# A minibinder at the strand edge of a phage head closure protein

The starting design is a 63-residue minibinder that lays its second strand along a strand of its target, a phage head closure protein from Nisaea. All structures and binding changes here are computed, not measured, and reflect how a predictive model judges each variant's interface.

Target sequence: MQRIAAGDLTSRIIIEQKAQTPRATGPGYTESWTEWGRLAAKVHPASGQERFEADQVQDRALYRFTVRRRTDLTADMRIRWNDEIYNIRFIGLTARTEQFMTIDAERGELD

Starting binder: GYIADFKVKGVNYQITADDLKELADALNAVKKNYPDFAKKITADELQSLYKLPDQQITITKVD

Predicted complex (target, then binder):
């Protein structure tokens, strides 16, 4: 039965993009993450994650973020949600005028 | 329908479409974000399973 409706996107996430800023002292650049945009999202564990958690050394959880369909999200971005960083691993979308798309992301690399 | 699978900078993309024209249009919309994609992808290229210089795109026909 489940359809995704706009009201189902009850979480707010921040999309960050890597940026380079010239160093104040000396040559080169400082890399930082800047807010690119904020999106409404539905957030839940991806189904493959439950099996993946049985693997030792895995402390990253894979989460699925459902957002309104858009084509300007890129591989250089990451998600911040509840003060946690999620690294994008998968972007899925439909060519038709579907209202929504999915992003699978791993929660941060540190315990 | 059709499914395109490809990877960019470690991120897996999956795009689904009803026909090859729609798939090509969606692929071109996504590749606009990546300056290394200079050539527009056509439906004829997808029919022949053309491989892009920087990326391999797998096209699967599904019922």
């Amino acid at each position: 039965m489940q359809r995704i409706a706009a009201g189902d996107l009850t979480s707010r996430i921040i999309i960050e993009q890597k940026a380079q800023t010239p160093r104040a002292t000396g040559p080169g650049y400082t890399e930082s993450w800047t807010e690119w945009g904020r999106l409404a999202a539905k957030v839940h564990p991806a189904s493959g994650q439950e099996r993946f958690e049985a693997d030792q050394v895995q402390d990253r959880a894979l989460y699925r973020f459902t957002v309104r369909r858009r084509t300007d999200l890129t591989a250089d971005m990451r998600i911040r949600w509840n003060d946690e960083i999620y690294n994008i691993r998968f972007i899925g979308l439909t060519a038709r005028t579907e209202q929504f798309m999915t992003i699978d992301a791993e929660r941060g690399e540190l315990d | 329908g059709y499914i395109a699978d490809f990877k960019v900078k470690g991120v897996n993309y999956q795009i689904t479409a009803d026909d090859l024209k729609e798939l090509a249009d969606a692929l071109n919309a996504v590749k606009k974000n990546y300056p290394d994609f200079a050539k527009k992808i056509t439906a004829d290229e997808l029919q022949s399973l053309y491989k892009l210089p920087d990326q391999q795109i797998t096209i699967t026909k599904v019922d």

Binder residues N12, Q14 and T16 form backbone hydrogen bonds with target R89, I91, L93 and A95, while the intervening side chains meet mostly hydrophobic surface. Alongside, the binder's first helix runs from target R96 toward T71 and T74. Residues numbered above 63 always belong to the target. Each mutant is built on the current lead, the best design so far, and compared with it.

## The paired strand and its neighboring helix

The first mutant is V11→E/T16→S/L23→I. Binder V11 sits among target A75, I88, F90 and I91, T16 adds a hydrogen bond with T94 to its backbone pairing, and L23 grazes A95. Per the model, the combination probably lowers affinity sharply, and it is dropped. No reliable bound arrangement emerges. Burying a charge at position 11 is a plausible cause, though the three substitutions are not separated.

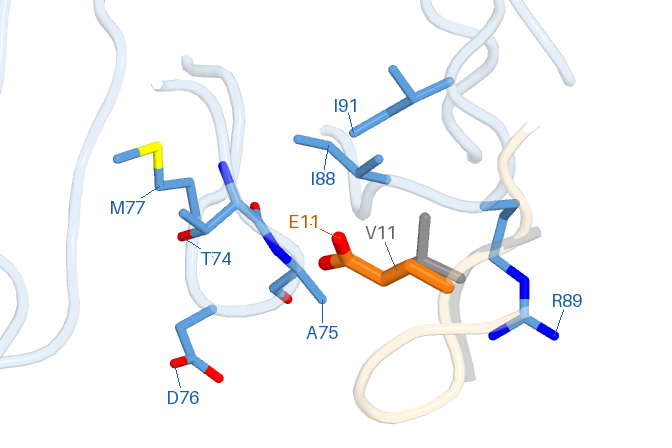
V11→E laid onto the earlier pose, with the old side chain gray, the new one orange, and target residues including A75, I88 and I91 blue. In every panel, a dashed line is a polar contact in that particular model; the text follows the consensus of the predictions, so the two can differ.

Next comes V11→L/V30→D/N33→S. Besides V11, this alters binder V30, which brushes target T71 and L93, and N33, which hydrogen-bonds to the T71 backbone and rests on T74. Once these are in place, the binder is predicted to bind more loosely, so the starting design stays. The pose shifts: L11 meets L73, T74 and A75, and binder N12 loses its backbone pairing with R89. Leucine may be too long for the valine's site, but S33 also gives up a hydrogen bond.

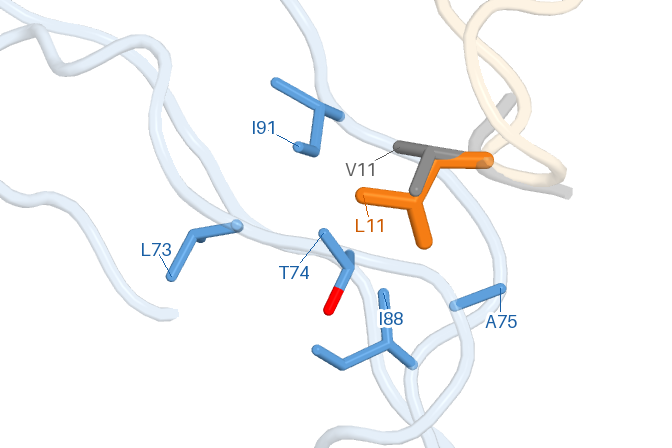
V11→L near target L73, T74, A75, I88 and I91, with the old binder laid onto the new pose.

V11→D alone changes the binder side chain lying between target A75, I88, F90 and I91. Bearing this substitution, the binder is expected to bind far less strongly, and it is not kept. The model cannot place it with confidence. One acidic residue here is enough for a large loss, probably because a carboxylate sheds water without finding a compensating partner.

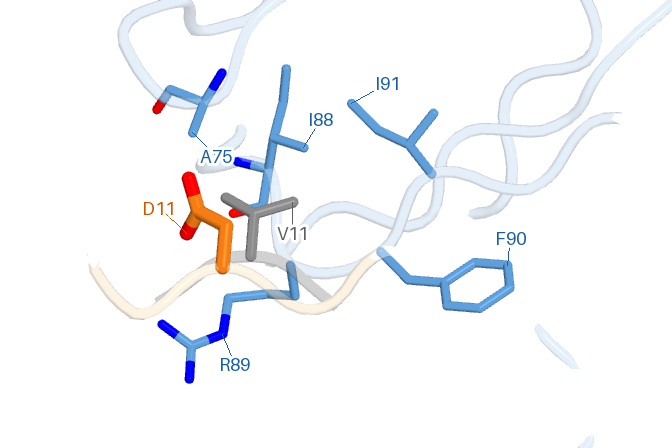
V11→D laid onto the earlier pose, among target A75, I88, F90 and I91.

I15→V/E22→D/A29→P changes binder residues that lean on target L93, R96 and T71, respectively. The modelled interaction keeps about the strength of the current lead, which stays. V15 only skims L93 and D22 has no stable contact, while P29 still meets T71, now joined by binder V30. These small losses and gains may be minor, or may cancel.

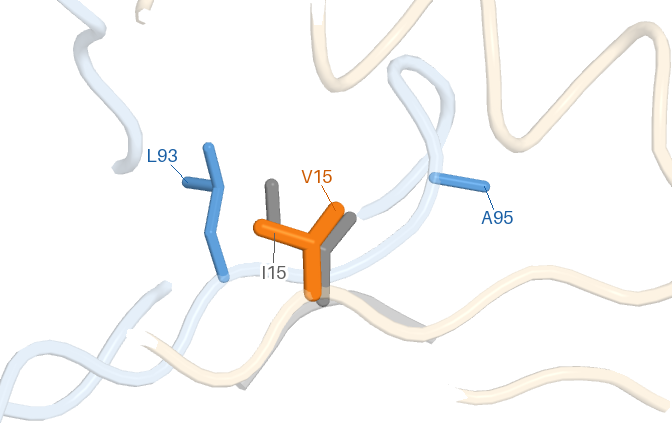
I15→V beside target L93 and A95.

N12→I/Y13→S/T16→Q alters the binder strand, where N12 and T16 pair with the target backbone and Y13 lies against I91. Per the model, this probably leaves affinity about unchanged, and it is not carried forward. Backbone pairing survives, as suits bonds that need no particular side chain. I12 gains packing with F90 and Q16 with T94, perhaps offsetting serine's faint contact with I91.

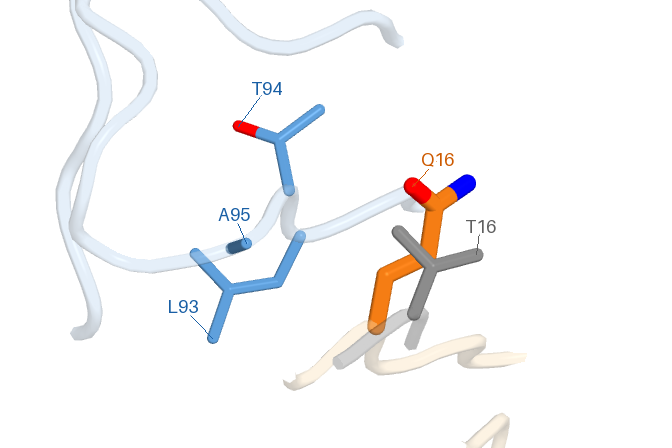
T16→Q beside target L93, T94 and A95.

Q14→R/A26→D spans strand and helix. Binder Q14 rests on target F90 and pairs with I91 and L93, while A26 touches A95. With both substitutions made, the binder is predicted to bind more tightly and becomes the current lead. R14 keeps the glutamine's contacts, whereas D26 forms salt bridges with R69 and R96 and presses against L93. An acid between two target arginines is an attractive explanation, although neither substitution is tested alone.

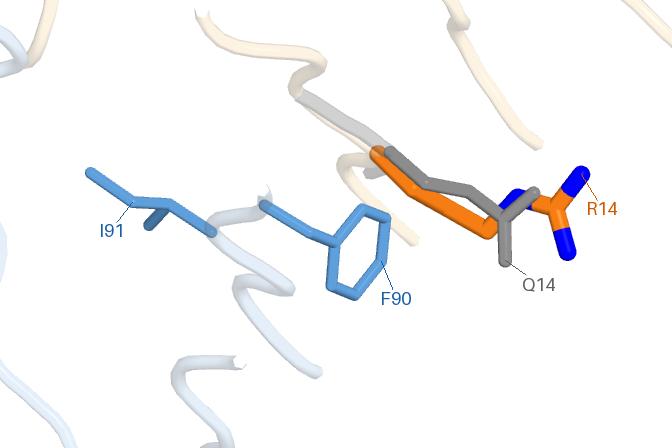
Q14→R beside target F90 and I91.

V11→F puts an aromatic ring where the binder's valine touches target A75 and I88 through I91. Carrying it, the binder is predicted to bind much less strongly, and the valine stays. F11 retains only A75 and I88, and binder K9 loses its salt bridge with D76. Hydrophobicity alone seems insufficient: the site probably also demands a compact side chain.

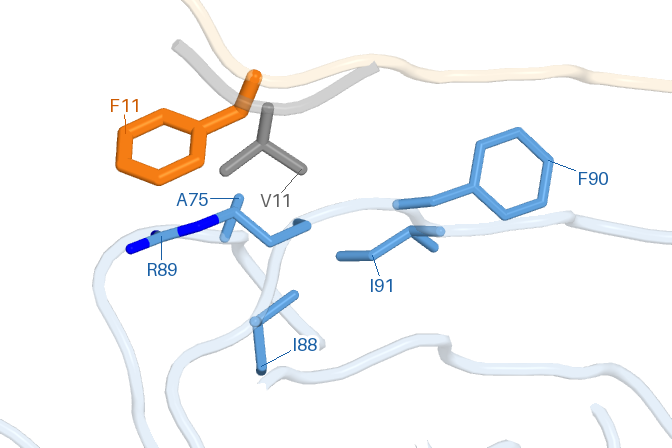
V11→F among target A75, I88, R89, F90 and I91.

In T16→V/A17→S/E22→K, the binder's original threonine lies against target T94, its alanine grazes A95, and its glutamate contacts R96, including a hydrogen bond to the backbone. The computed interaction is about as strong as the current lead's, and the mutant is set aside. V16 preserves strand pairing, K22 still lies along R96, and binder Y13 gains a hydrogen bond to the L73 backbone. A negative charge at 22 appears dispensable in this setting.

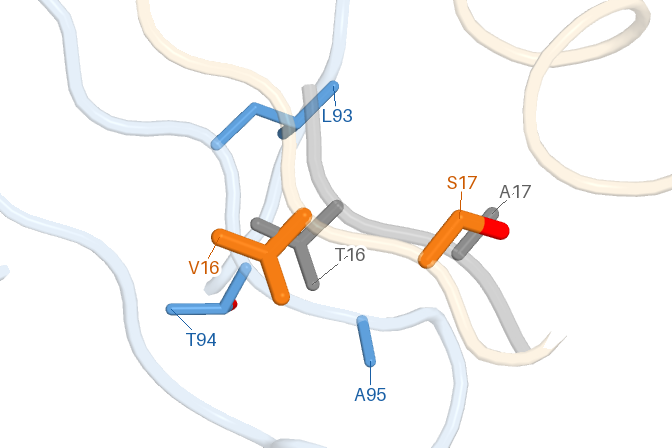
T16→V and A17→S beside target L93, T94 and A95.

V11→Y/Y13→K/D18→M replaces two binder residues that share target I91, plus D18, which lightly touches A95 and T97. Per the model, affinity probably falls steeply, and the current lead stands. No dependable pose is found. Tyrosine may fit position 11 as poorly as phenylalanine does, with the lysine or methionine possibly adding to the cost.

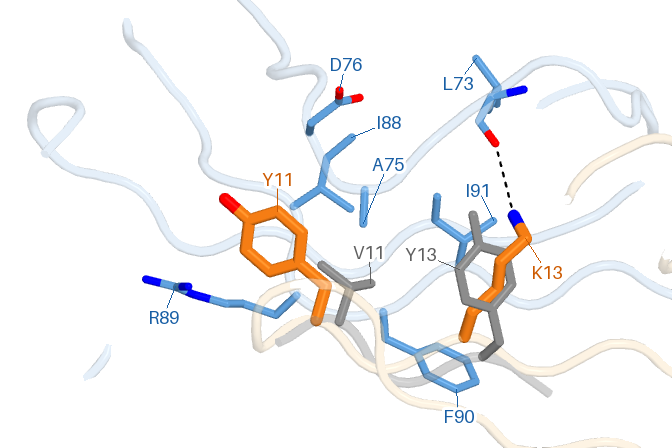
V11→Y and Y13→K near target L73, A75, I88 and I91.

## The first strand and the adjoining contacts

V8→L/D26→Q/L52→S involves three regions of the binder. V8 brushes target A75, D26 bridges R69 and R96, and L52 has no consistent target contact. Once these are introduced, the binder is expected to bind more tightly, and all three enter the current lead. Q26 hydrogen-bonds to R69 and the T94 backbone while still touching L93 and R96. Binder E22 gains a salt bridge with R96, though K9 loses its own with D76. Since L8 and S52 add no contacts, glutamine's longer reach is a plausible but unproven reason.

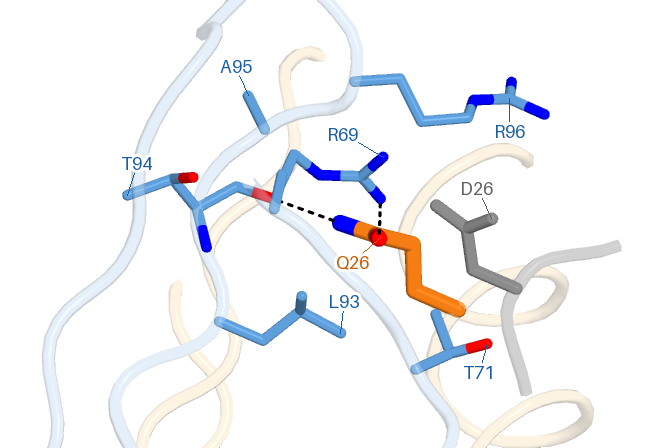
D26→Q among target R69, L93, T94 and R96.

K7→V/V11→L/Y13→P replaces binder K7, salt-bridged to target D55, along with V11 and Y13 on the hydrophobic patch around I91. Bearing these substitutions, the binder is predicted to bind far less strongly, and none is kept. The model settles on no convincing complex. Proline lacks a backbone NH and may distort the strand, and leucine at 11 again accompanies a loss, but their shares are unknown.

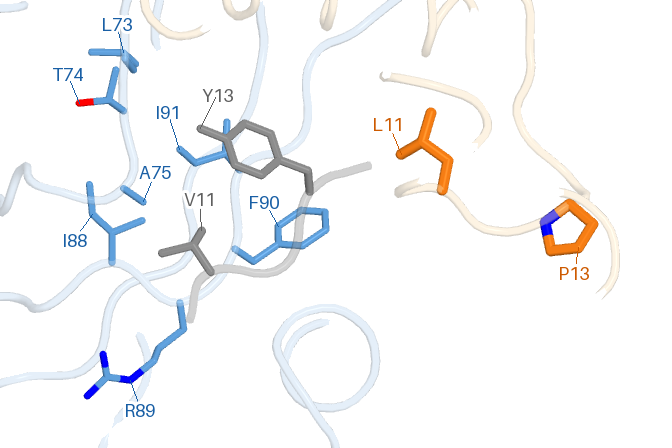
V11→L and Y13→P laid onto the earlier pose, near target L73, A75, I88 and I91.

Y2→W enlarges a residue in the binder's first strand that makes no lasting target contact. The predicted interaction gains strength over the current lead, so W2 is carried forward. The tryptophan has no lasting contact either, leaving the gain unexplained by the interface. An effect on the binder's own fold is possible.

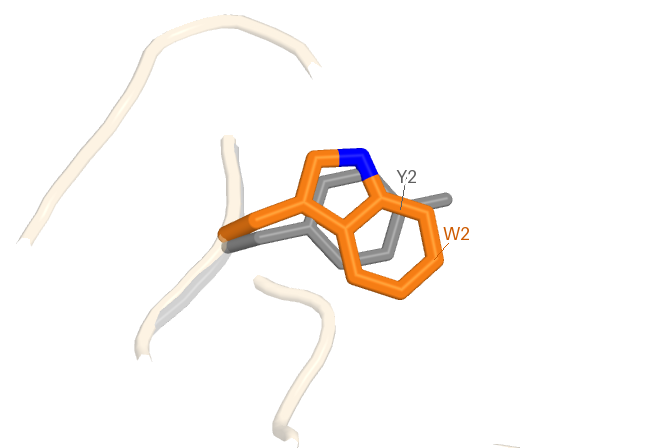
Y2→W, with no target residue close enough to be drawn.

## The helix face and flanking loops

A29→F swaps the binder methyl group resting on target T71 for a much larger side chain. Per the model, this probably lowers affinity, and alanine stays. F29 still touches T71, so the contacts give no clear cause. Since proline is tolerated here in an earlier combination, bulk may be the difficulty.

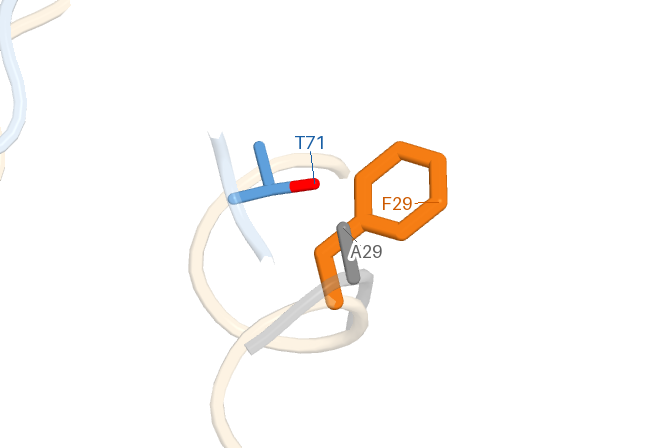
A29→F beside target T71.

D25→L/Y34→R alters binder D25, now salt-bridged to target R96, and Y34, which covers T74 and A75 and hydrogen-bonds to the A75 backbone. With the pair in place, the binder is predicted to bind more loosely, and the current lead is retained. L25 scarcely reaches R96, while R34 gains a salt bridge with D76 but lets go of A75. The new charge pair apparently fails to repay the losses at these positions.

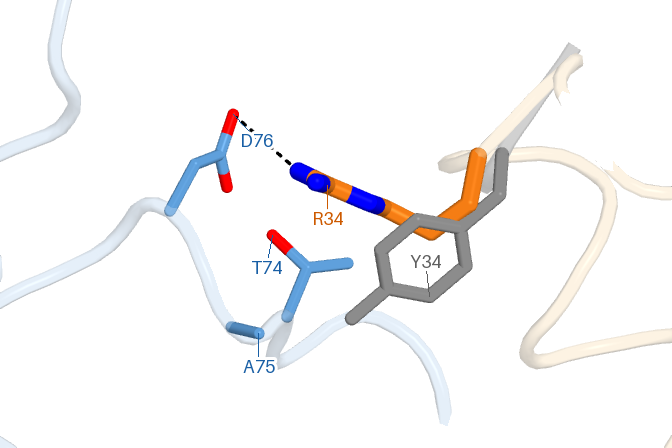
Y34→R beside target T74, A75 and D76.

K9→E/I15→V reverses the charge of binder K9, by now only grazing target A75, and shortens I15 against L93. So substituted, the binder is expected to bind with essentially unchanged strength, and the current lead stays. E9 still grazes A75 and V15 still reaches L93, suggesting that neither the lysine's charge nor the isoleucine's extra carbon is essential.

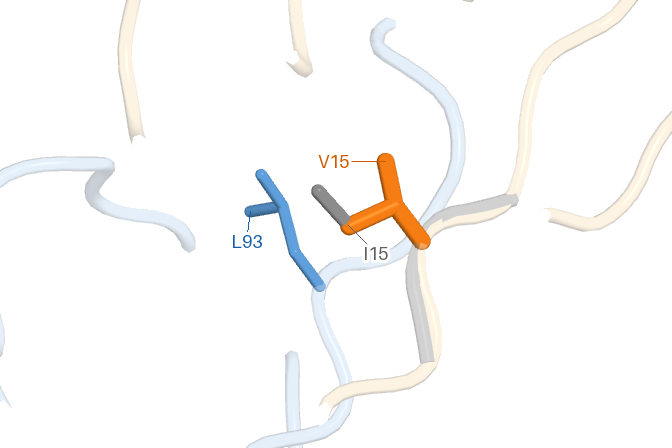
I15→V against target L93.

E22→M replaces the binder glutamate that lies along target R96 and hydrogen-bonds to its backbone. The modelled interaction loses strength against the current lead, so E22 remains. M22 makes no stable contact, binder D25 loses its salt bridge with R96, and Q26 releases L93 and T94. Aspartate and lysine are tolerated in earlier combinations, before Q26 is present, so the cost may lie in disturbing these neighbors more than in losing the charge.

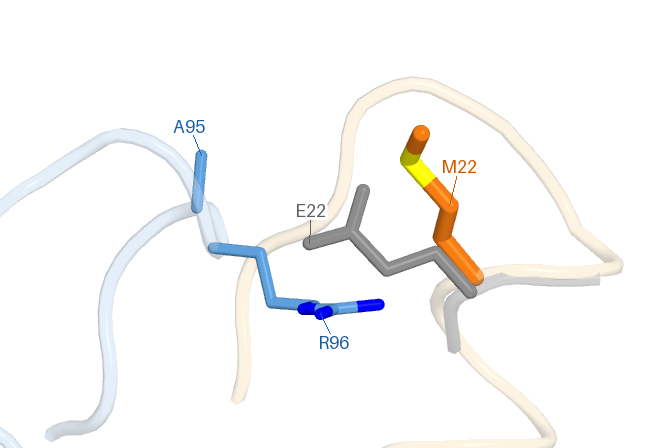
E22→M near target A95 and R96.

## Along the strand edge

N12→S/Y13→T changes binder N12, paired with target R89 and I91, and Y13, which leans on I91. Per the model, affinity probably drops, and the mutant is discarded. Pairing persists, but T13 hardly meets I91 and binder V11 loses F90. The earlier S13 mutant has similar losses without a penalty, possibly because its I12 supplies packing against F90 that S12 does not.

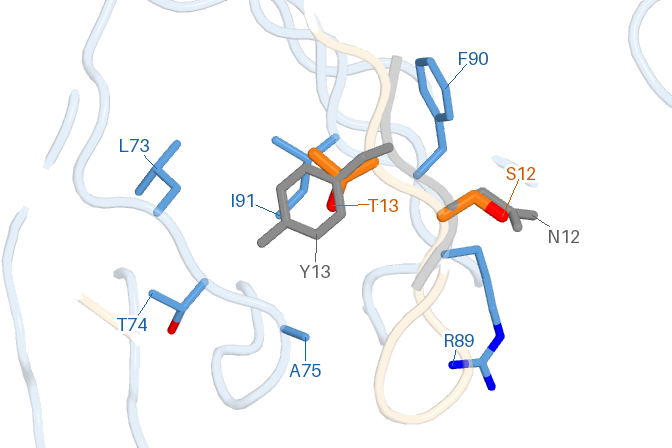
N12→S and Y13→T near target A75, R89, F90 and I91.

A17→G removes a binder methyl group that just brushes target A95. Once it is made, the binder is predicted to bind about as before, and alanine is retained. G17 stays near A95, binder D18 gains a hydrogen bond to T97, and E22 picks up A95. The methyl group seems to contribute little.

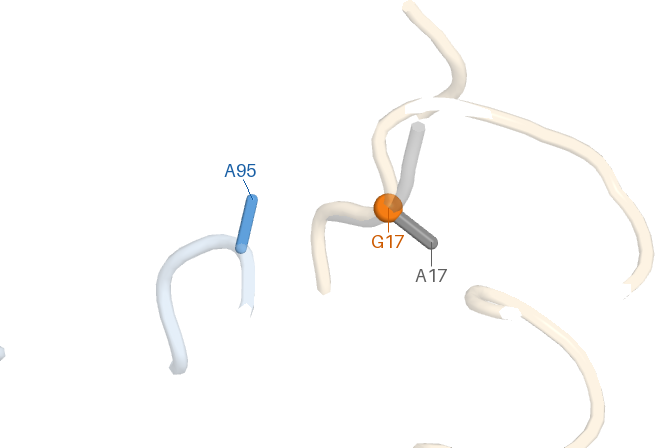
A17→G beside target A95.

N12→Y/R14→G/V30→F changes two of the binder's backbone-pairing residues, of which R14 also rests on target F90, plus V30, in light contact with T71 and L93. Bearing all three, the binder is predicted to bind far less strongly, and the current lead holds. The strands still pair, but G14 cannot cover F90, binder Q26 loses its bond to T94, and A29 and N33 lose contacts with T71. A more flexible strand and a helix nudged by F30 could both contribute.

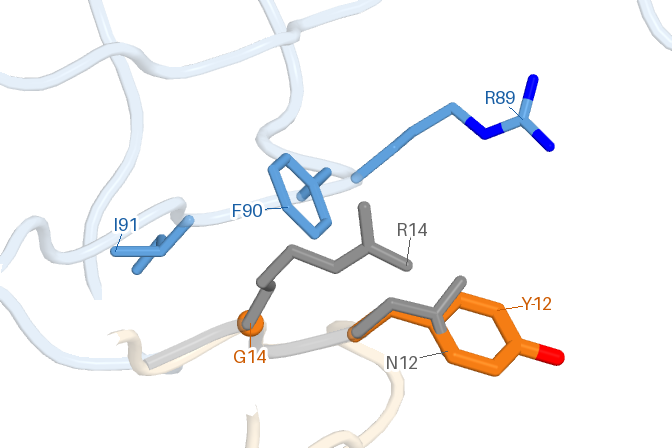
R14→G and N12→Y beside target R89, F90 and I91.

## The whole interface

The best design overall carries Y2→W/V8→L/Q14→R/A26→Q/L52→S relative to the start. It is predicted to bind far more strongly than the starting design, with a confidently modelled interface.

Final binder: GWIADFKLKGVNYRITADDLKELADQLNAVKKNYPDFAKKITADELQSLYKSPDQQITITKVD

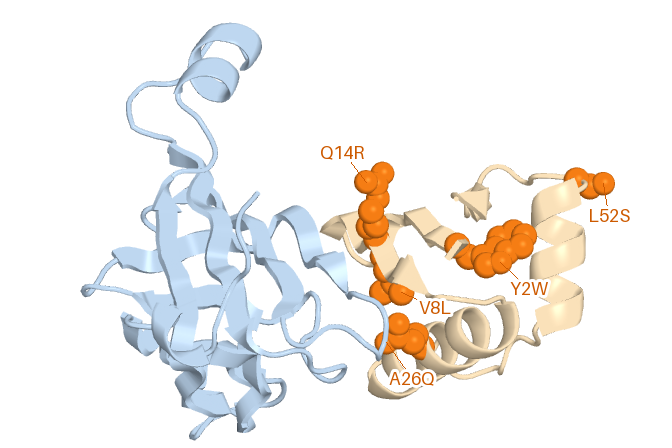
The final complex, with the target pale blue, the binder pale orange, and side chains that differ from the start as orange spheres.

The predictions favor a binder strand whose positions 12, 14 and 16 pair with the target backbone from R89 to A95. The clearest side-chain preference is for compact, hydrophobic valine at binder position 11, against A75, I88, F90 and I91. Further along, the favored design has tyrosine at 13 over I91, a long side chain at 14 over F90, and isoleucine at 15 over L93, where valine also serves. Positions 16 and 17 accept some variation.

On the binder helix, the predictions favor a polar residue at 26 that reaches target R69, with glutamine in the best combination, supported by E22 and D25 around R96. A small residue at 29, together with N33 and Y34, holds the target loop from T71 to A75. Tryptophan at binder position 2 is also favored, for reasons the contacts do not reveal.

The clearest things to avoid in the binder are acidic or aromatic residues at 11, followed by methionine at 22 and phenylalanine at 29. Leucine at 11, proline at 13, glycine at 14, and aspartate or phenylalanine at 30 also look risky, though each appears only alongside other substitutions.